Designing a nanobody against a bacterial ribonuclease

Target, a bacterial ribonuclease: MPAHRRAERSGRKAALSSLPPEAQRTLLLIKQGGPFPYPRKDGSTFGNYEKRLPYQPRGHYREYTVPTPGSRDRGARRIIAGSPPETSGEYYYTDNHYRSFRRIRE

Starting nanobody, numbered sequentially along its chain: AVQLQASGGGFVQPGGSLRLSCAASGFTFSRAIMGWFRQAPGKEREFVSYIFRNAGKTYYEDSVKGRFTISRDNSKNTVYLQMNSLRAEDTATYYCAALTLNRSTGLITLYWGQGTQVTVSS

Here is the predicted structure of the unmutated complex.
Amino acid sequence: MPAHRRAERSGRKAALSSLPPEAQRTLLLIKQGGPFPYPRKDGSTFGNYEKRLPYQPRGHYREYTVPTPGSRDRGARRIIAGSPPETSGEYYYTDNHYRSFRRIRE
Amino acid sequence: AVQLQASGGGFVQPGGSLRLSCAASGFTFSRAIMGWFRQAPGKEREFVSYIFRNAGKTYYEDSVKGRFTISRDNSKNTVYLQMNSLRAEDTATYYCAALTLNRSTGLITLYWGQGTQVTVSS
Repeated sequence: MPAHRRAERSGRKAALSSLPPEAQRTLLLIKQGGPFPYPRKDGSTFGNYEKRLPYQPRGHYREYTVPTPGSRDRGARRIIAGSPPETSGEYYYTDNHYRSFRRIRE
Repeated sequence: AVQLQASGGGFVQPGGSLRLSCAASGFTFSRAIMGWFRQAPGKEREFVSYIFRNAGKTYYEDSVKGRFTISRDNSKNTVYLQMNSLRAEDTATYYCAALTLNRSTGLITLYWGQGTQVTVSS
């Protein structure tokens, strides 16, 4: 019964304050429009090919790196922003390289 | 070294006004997001306001919207918080903050300086 009532799919939300500090800081840079730690990657289109986020036209979703302390690469943490990224209020967090998302509640 | 020094706090009656200032050094001020946080005794530090490098772009915690106004003067490396219609629950130590990016390391760091005390009491 409890597992049947859990909506673990695209409808899950997380309070911004409950996310890692790096995610909170990245969201502020998204709202400012940069600069970003990985300028060749950050702000690029996220295709949503596996349809884990609500359907939107191509170009609507943009992806941003959330730095992982101590990591030598970009890691698995991202924020996906709906367009326009600076003002939309539509943000999703993943810590497992796009395999699942939580809508960020500001 | 990053230095952030908030000033302008004091004692004020409910309904009164104060203007806080924060002098900043040790980073490129004009490219940083500047902000204010506050901490009341026994509570966690909480967000108050941010101002982005585009000075027309600001963001406020709900309880201060319409009463507080953040502004910046890049020529003076200074951020301000105009606090109007002050209430007892605004009593706190107020901290200036700077969010910076170190492009060589990829680190996004939030710095705080020393705070200034605001006490709203009849």

None of these binders was made or assayed, and every structure and effect on binding described here is a computed prediction.

1. F52Q was predicted to be severely damaging. In the starting design, which served as the first parent, Phe52 of the binder's CDR2 lay against Leu28, Lys31 and Gln32 of a target helix. The glutamine variant could not be placed reliably on the target. An aromatic ring can cover a leucine and the aliphatic stems of lysine and glutamine, and a flexible amide was probably a poor substitute. The parent was kept.

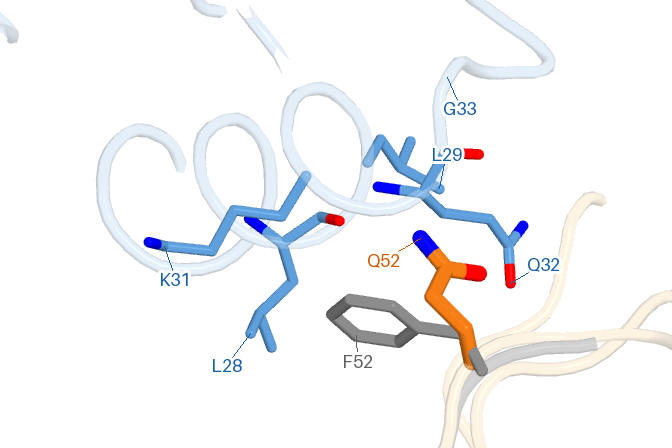
F52Q is laid onto the parent's pose, with the old side chain in gray, the new one in orange and target residues, including Leu28, Lys31 and Gln32, in blue. These views use one predicted model apiece and draw its polar contacts as dashes; some don't hold up in repeat predictions, and the text doesn't count them.

2. L99D was expected to give a much weaker binder and was dropped. Leu99, in the binder's CDR3, had rested against target Arg25, Leu28 and Leu29, whereas the variant had no dependable pose. Although aspartate can pair with arginine, the cost of burying its charge beside two leucines likely outweighed any such attraction.

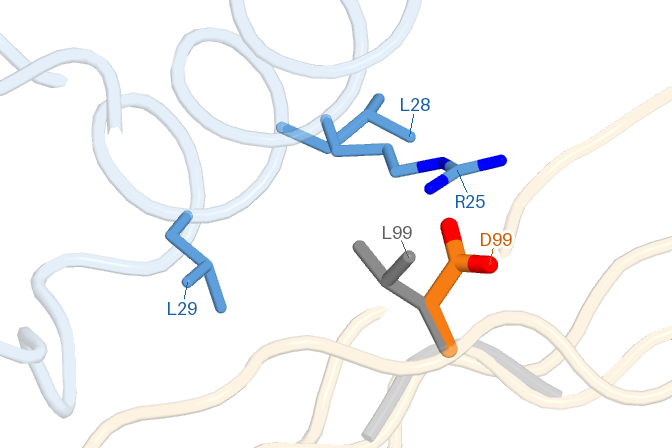
L99D is overlaid on the parent's pose beside target Arg25, Leu28 and Leu29.

3. I108W was predicted to be highly damaging. The binder's Ile108, in CDR3, had made a backbone hydrogen bond to target Arg25 while nestling among Arg25, Leu29, Pro37 and Pro67. No convincing complex emerged with tryptophan, plausibly because the indole was too large for this space between the target's helix and loops. Isoleucine stayed.

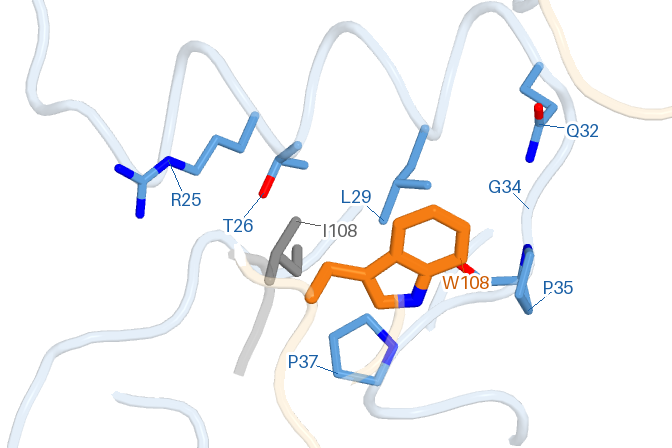
I108W is superimposed on the parent's pose among target Arg25, Leu29, Pro35 and Pro37.

4. With I108L, the nanobody was expected to be a weaker binder, though the loss was smaller than with tryptophan. Its pose was uncertain, so it was unclear whether the contacts with target Arg25, Leu29, Pro37 and Pro67 survived. Leucine matches isoleucine in size and is similarly hydrophobic, but branches one carbon farther out, which suggested that the site was sensitive to shape. The parent was unchanged.

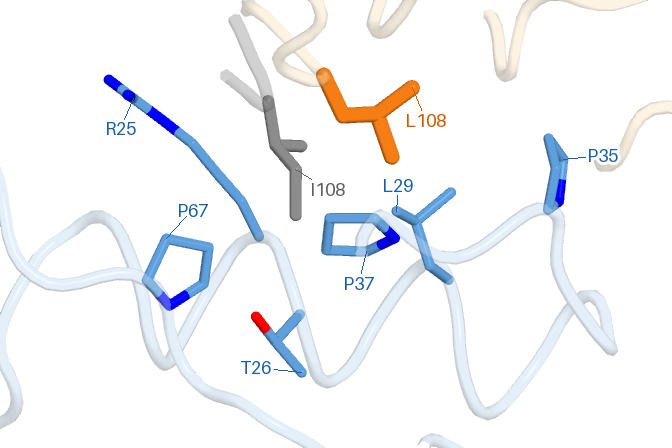
I108L is laid onto the parent's pose near target Arg25, Leu29, Pro37 and Pro67.

5. A32G/R53S/N102D was predicted to be advantageous and became the parent. In the binder's CDR2, Arg53 had leaned against target Gln32 and formed a backbone hydrogen bond to it. Ser53 kept that bond and added another to the same residue, as suits a small hydroxyl beside an amide. Binder residue 32, in CDR1, only grazed target Gln32 before and after, and residue 102, in CDR3, had no persistent contact in either form. Elsewhere, binder Arg31 gained a backbone hydrogen bond to Gln32 and contact with Pro35, and binder Asn54 gained a hydrogen bond to the Gln32 backbone, while binder Lys57 lost its bond to the Lys31 backbone. A closer polar fit around Gln32 may have explained the gain, but no single replacement could be credited.

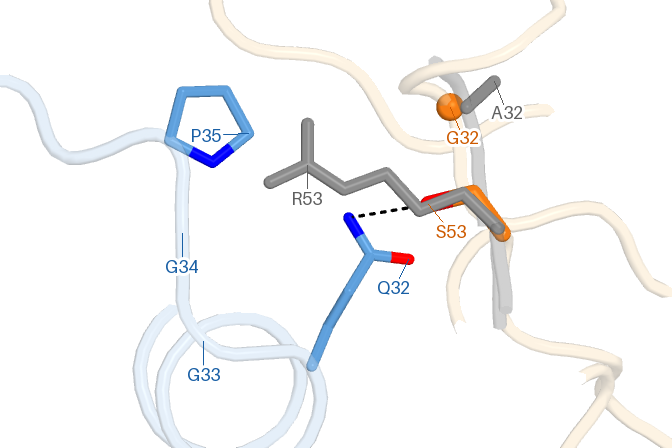
R53S and A32G are shown with target Gln32, Gly33, Gly34 and Pro35.

6. I108D was predicted to be very damaging and was rejected. In the new parent, Ile108 contacted target Arg25, Thr26 and Leu29 and retained its backbone hydrogen bond to Arg25. The aspartate variant yielded no trustworthy pose. As at binder position 99, a nearby arginine apparently could not compensate for putting a carboxylate in place of a hydrophobic side chain.

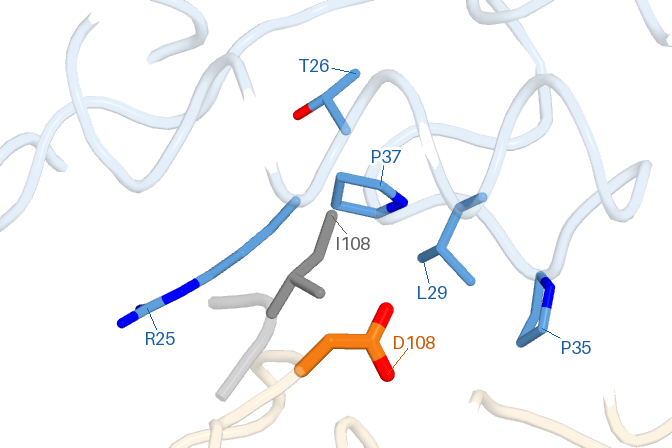
I108D is overlaid on the parent's pose with target Arg25, Thr26 and Leu29.

7. N54S was expected to produce a far weaker binder. Asn54, in the binder's CDR2, had sat against target Gln32 and hydrogen-bonded to its backbone, but the serine variant's placement was unreliable. Serine can also donate a hydrogen bond, yet it is shorter and may not have reached the same partner. Asparagine was retained.

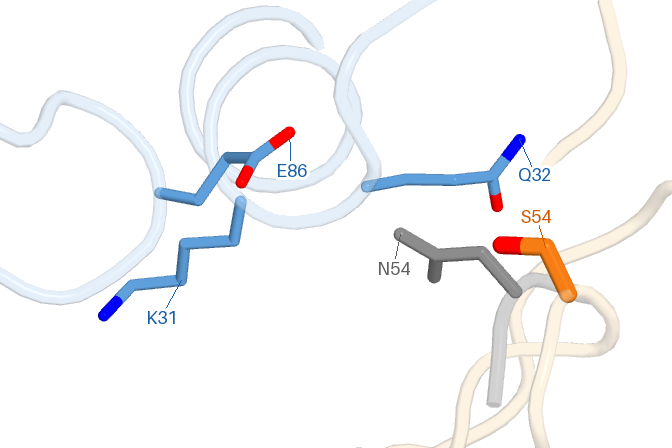
N54S is shown near target Lys31, Gln32 and Glu86.

8. S53N/N54L/L107F was predicted to be strongly damaging and was set aside. Binder Ser53 and Asn54 had both hydrogen-bonded to target Gln32, while Leu107 in CDR3 had only brushed target Pro67 and Pro69. The new contacts could not be established. Leucine has no side-chain donor to replace that of Asn54, which offered one explanation, although the other two replacements could also have contributed.

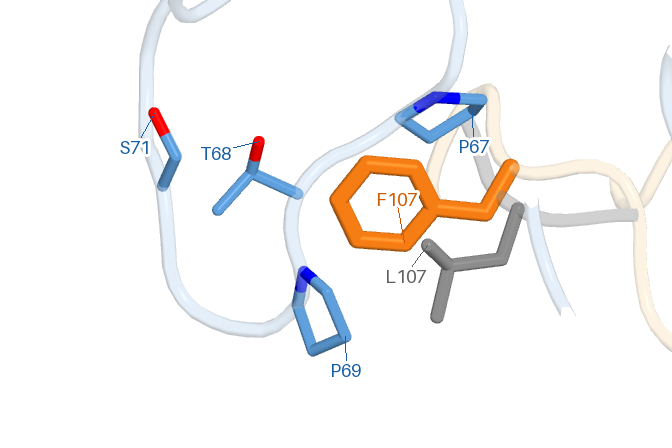
L107F is shown beside target Pro67, Thr68, Pro69 and Ser71.

9. The F52N/Y59R/I108N variant was expected to be a much weaker binder, so the parent stood. Binder Phe52 and Ile108 had between them covered the target helix from Arg25 to Gln32, and Tyr59 in CDR2 had lightly touched Lys31. No clear binding mode remained. Exchanging two hydrophobic side chains for small amides probably removed useful packing, and arginine may have been unwelcome near a lysine, but these effects were not separated.

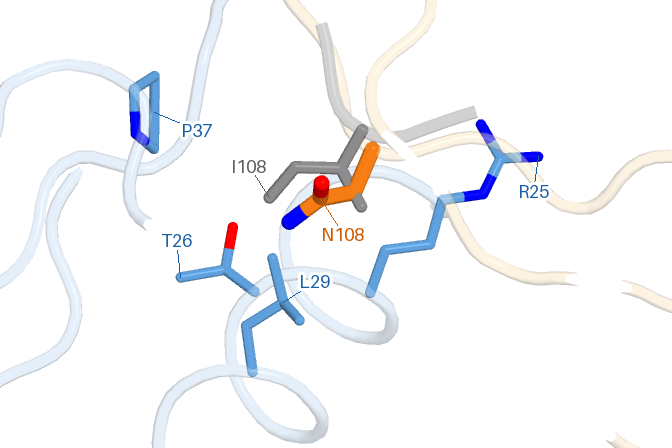
I108N is laid onto the parent's pose beside target Arg25, Thr26, Leu29 and Pro37.

10. R31H/F52Q/L99D was predicted to be severely damaging and was discarded. In the parent, Arg31 of CDR1 met target Gln32 and Pro35, while Phe52 and Leu99 both lay against target Leu28. The variant could not be positioned with confidence. F52Q and L99D had each been very unfavorable in the starting design and could account for this result, so little was learned about histidine at position 31.

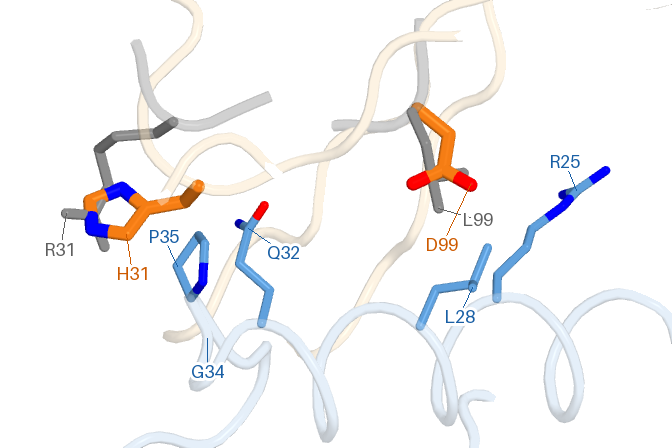
L99D and R31H are superimposed on the parent's pose with target Arg25, Leu28, Gln32 and Pro35.

11. K57R/L101P/I108T was expected to yield a far weaker binder and was not kept. Binder Lys57 in CDR2 had only skimmed target Lys31, Glu86 and Thr87, but Leu101 in CDR3 had lain across the target's Pro35, Phe36 and Pro37 loop, and Ile108 against the helix. The variant's contacts were unresolved. Proline could have distorted CDR3, and threonine keeps isoleucine's branching while offering less nonpolar surface, though neither was tested alone.

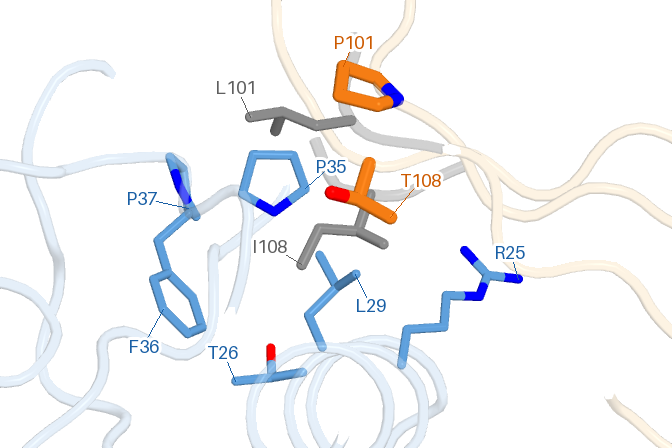
I108T and L101P are overlaid on the parent's pose near target Arg25, Leu29, Pro35, Phe36 and Pro37.

12. L101F was predicted to be damaging, and the parent kept its leucine. The binder's Phe101 contacted the same target residues as Leu101 had, namely Pro35, Phe36 and Pro37, so the contacts did not explain the loss. Aromatic rings often stack well on prolines and other rings, but here the aliphatic side chain may simply have fitted better.

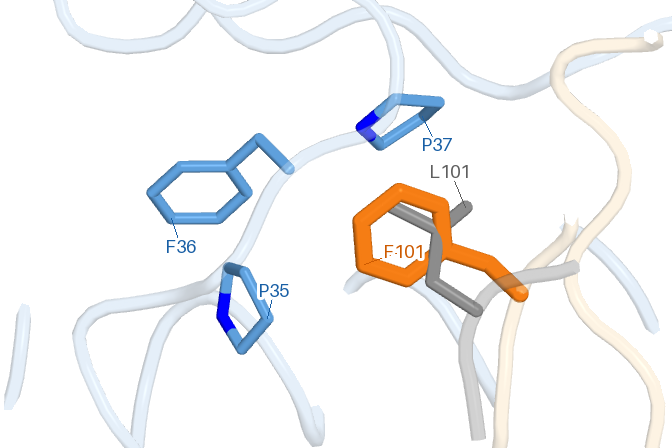
L101F is shown against target Pro35, Phe36 and Pro37.

13. With N54Y, a much weaker binder was expected, and the replacement was dropped. There was no reliable pose to show what became of binder Asn54's hydrogen bond to the target's Gln32 backbone. Since both the smaller serine and the larger tyrosine fared badly, the position seemed to need a polar group at about the reach of asparagine's amide.

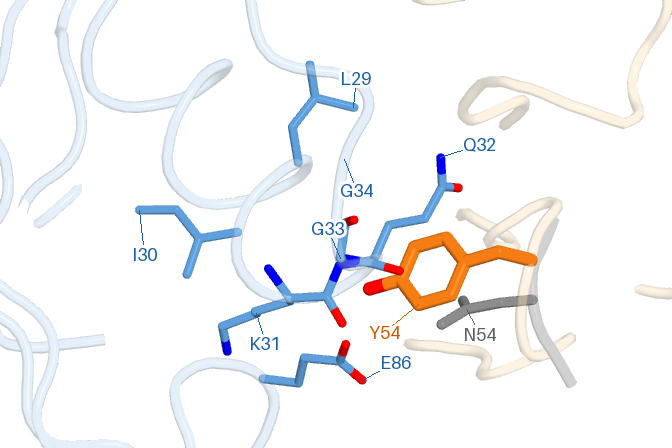
N54Y is laid onto the parent's pose near target Lys31, Gln32, Gly33 and Glu86.

14. R31E/N54H/L110F was predicted to be highly damaging and left the parent unchanged. Binder Arg31 had engaged target Gln32 and Pro35, Asn54 had bonded to the Gln32 backbone, and Leu110 in CDR3 had made only marginal contact with target Arg25. The modelled complex was too uncertain to interpret. The known sensitivity of position 54 made histidine a suspect, but the combined result could not assign blame.

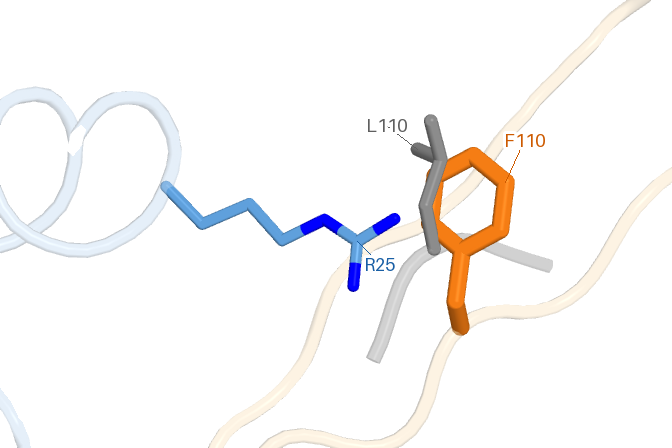
L110F is overlaid on the parent's pose next to target Arg25.

15. The I33E/N54M/R103H variant was expected to be a far weaker binder and was rejected. The binder's Ile33, in CDR1, had fitted against target Leu28, Leu29 and Gln32, and Arg103 in CDR3 had just reached Pro35 and Phe36. No credible pose was found for the variant. A charge facing two leucines was one likely liability, and the loss of the hydrogen-bonding amide of binder Asn54 was another.

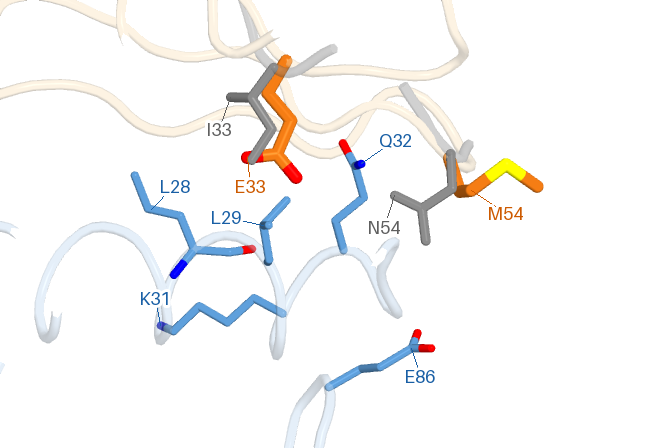
I33E and N54M are superimposed on the parent's pose with target Leu28, Leu29, Lys31 and Gln32.

16. R31L/L101P/I108W was predicted to be very damaging and went no further. Binder Arg31 and Leu101 had shared target Pro35, while Ile108 had met Arg25, Thr26 and Leu29. The variant lacked a well-defined pose. Tryptophan at 108 had already been poorly accommodated in the starting design and might have sufficed for the loss, leaving the roles of the other replacements open.

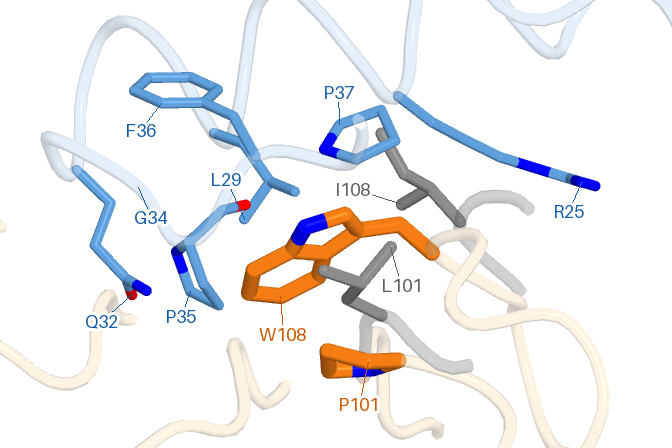
I108W and L101P are laid onto the parent's pose among target Arg25, Leu29, Pro35, Phe36 and Pro37.

17. G32A/S53R/I108L was expected to give a much weaker binder, and the parent was retained. The nanobody shifted on the target. Its restored Ala32 and Arg53 made no lasting contact, Asn54 lost its bond to the target's Gln32 backbone, and Arg31 and Leu101 both left target Pro35. Binder Leu108 exchanged the Arg25 site for backbone hydrogen bonds to target Lys31 and Glu106, resting against the latter. Undoing two earlier replacements while changing the shape at 108 may have loosened both ends of the grip on the helix.

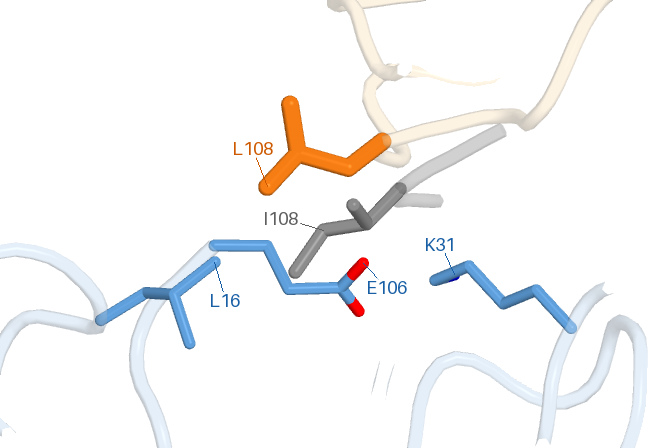
I108L is shown with the parent laid onto the variant's pose, near target Leu16, Lys31 and Glu106.

18. T100S was predicted to be advantageous and was carried forward. Neither threonine nor serine at this CDR3 position of the binder touched the target consistently, so direct contacts offered no explanation. The residue lay between binder Leu99 and Leu101, and removing a methyl group may have helped the loop present those side chains.

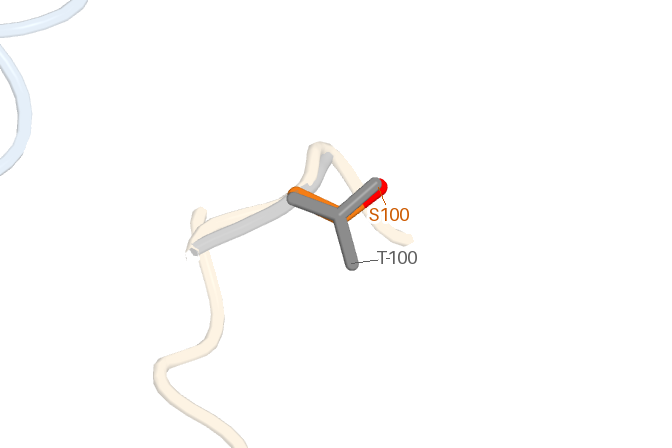
T100S is shown in close-up, with no target residue near enough to be drawn.

19. R31E was predicted to be strongly advantageous and was adopted. In the binder's CDR1, Glu31 kept the backbone hydrogen bond to target Gln32 and the contact with Pro35 that Arg31 had made, so no new contact accounted for the gain. The target is rich in arginine, and reversing the charge may have improved longer-range electrostatics. The same replacement had appeared in variant 14, which suggested that the loss there came from N54H, L110F or the combination.

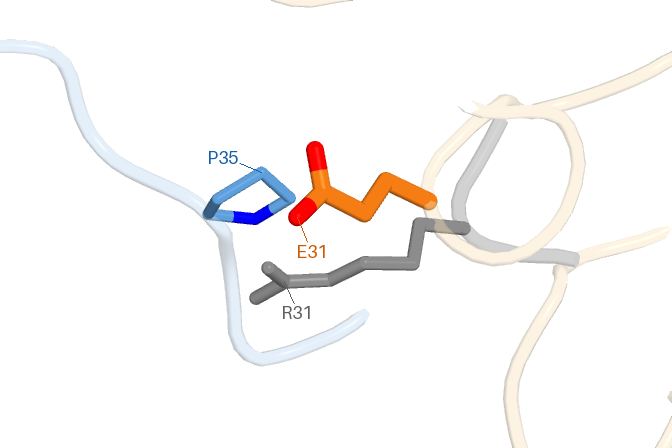
R31E is shown beside target Pro35.

The best design carried R31E/A32G/R53S/T100S/N102D. It had a confidently modelled interface and was expected to be a much stronger binder than the starting nanobody.

Final sequence: AVQLQASGGGFVQPGGSLRLSCAASGFTFSEGIMGWFRQAPGKEREFVSYIFSNAGKTYYEDSVKGRFTISRDNSKNTVYLQMNSLRAEDTATYYCAALSLDRSTGLITLYWGQGTQVTVSS

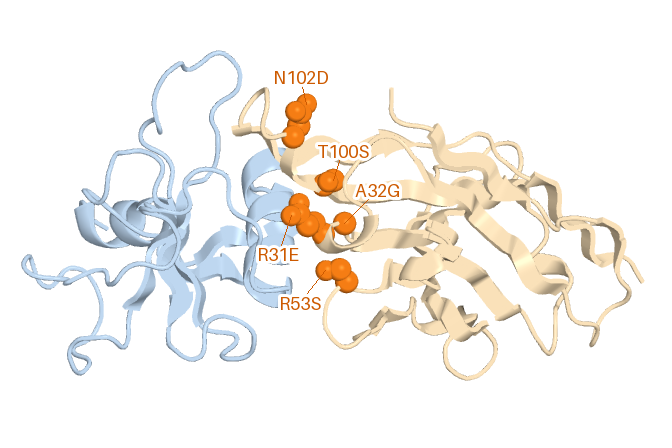
The whole final complex is shown with the target in pale blue, the binder in pale orange and the side chains that differ from the start as orange spheres.

Against this target, the predictions favored a hydrophobic surface fitted to the helix from Arg25 to Gln32. Binder Ile33, Tyr50, Phe52 and Leu99 gathered around target Leu28, binder Ile108 met Arg25, Thr26, Leu29 and Pro67, and binder Leu101 covered the loop from Pro35 to Pro37. Single replacements supported keeping an aromatic ring at 52, leucines at 99 and 101, and specifically isoleucine at 108.

They also favored a compact set of hydrogen bonds around target Gln32, supplied by binder residue 31, Ser53 and Asn54. Glutamate was much preferred to arginine at 31, and asparagine to either serine or tyrosine at 54. Serine was preferred to threonine at 100 without steady target contact, while Gly32, Ser53 and Asp102 were supported only as a group.

The predictions argued against charged or polar side chains at binder positions 52, 99 and 108, even where a target arginine was close, against larger aromatic rings at 101 or 108, and against giving up the amide of Asn54.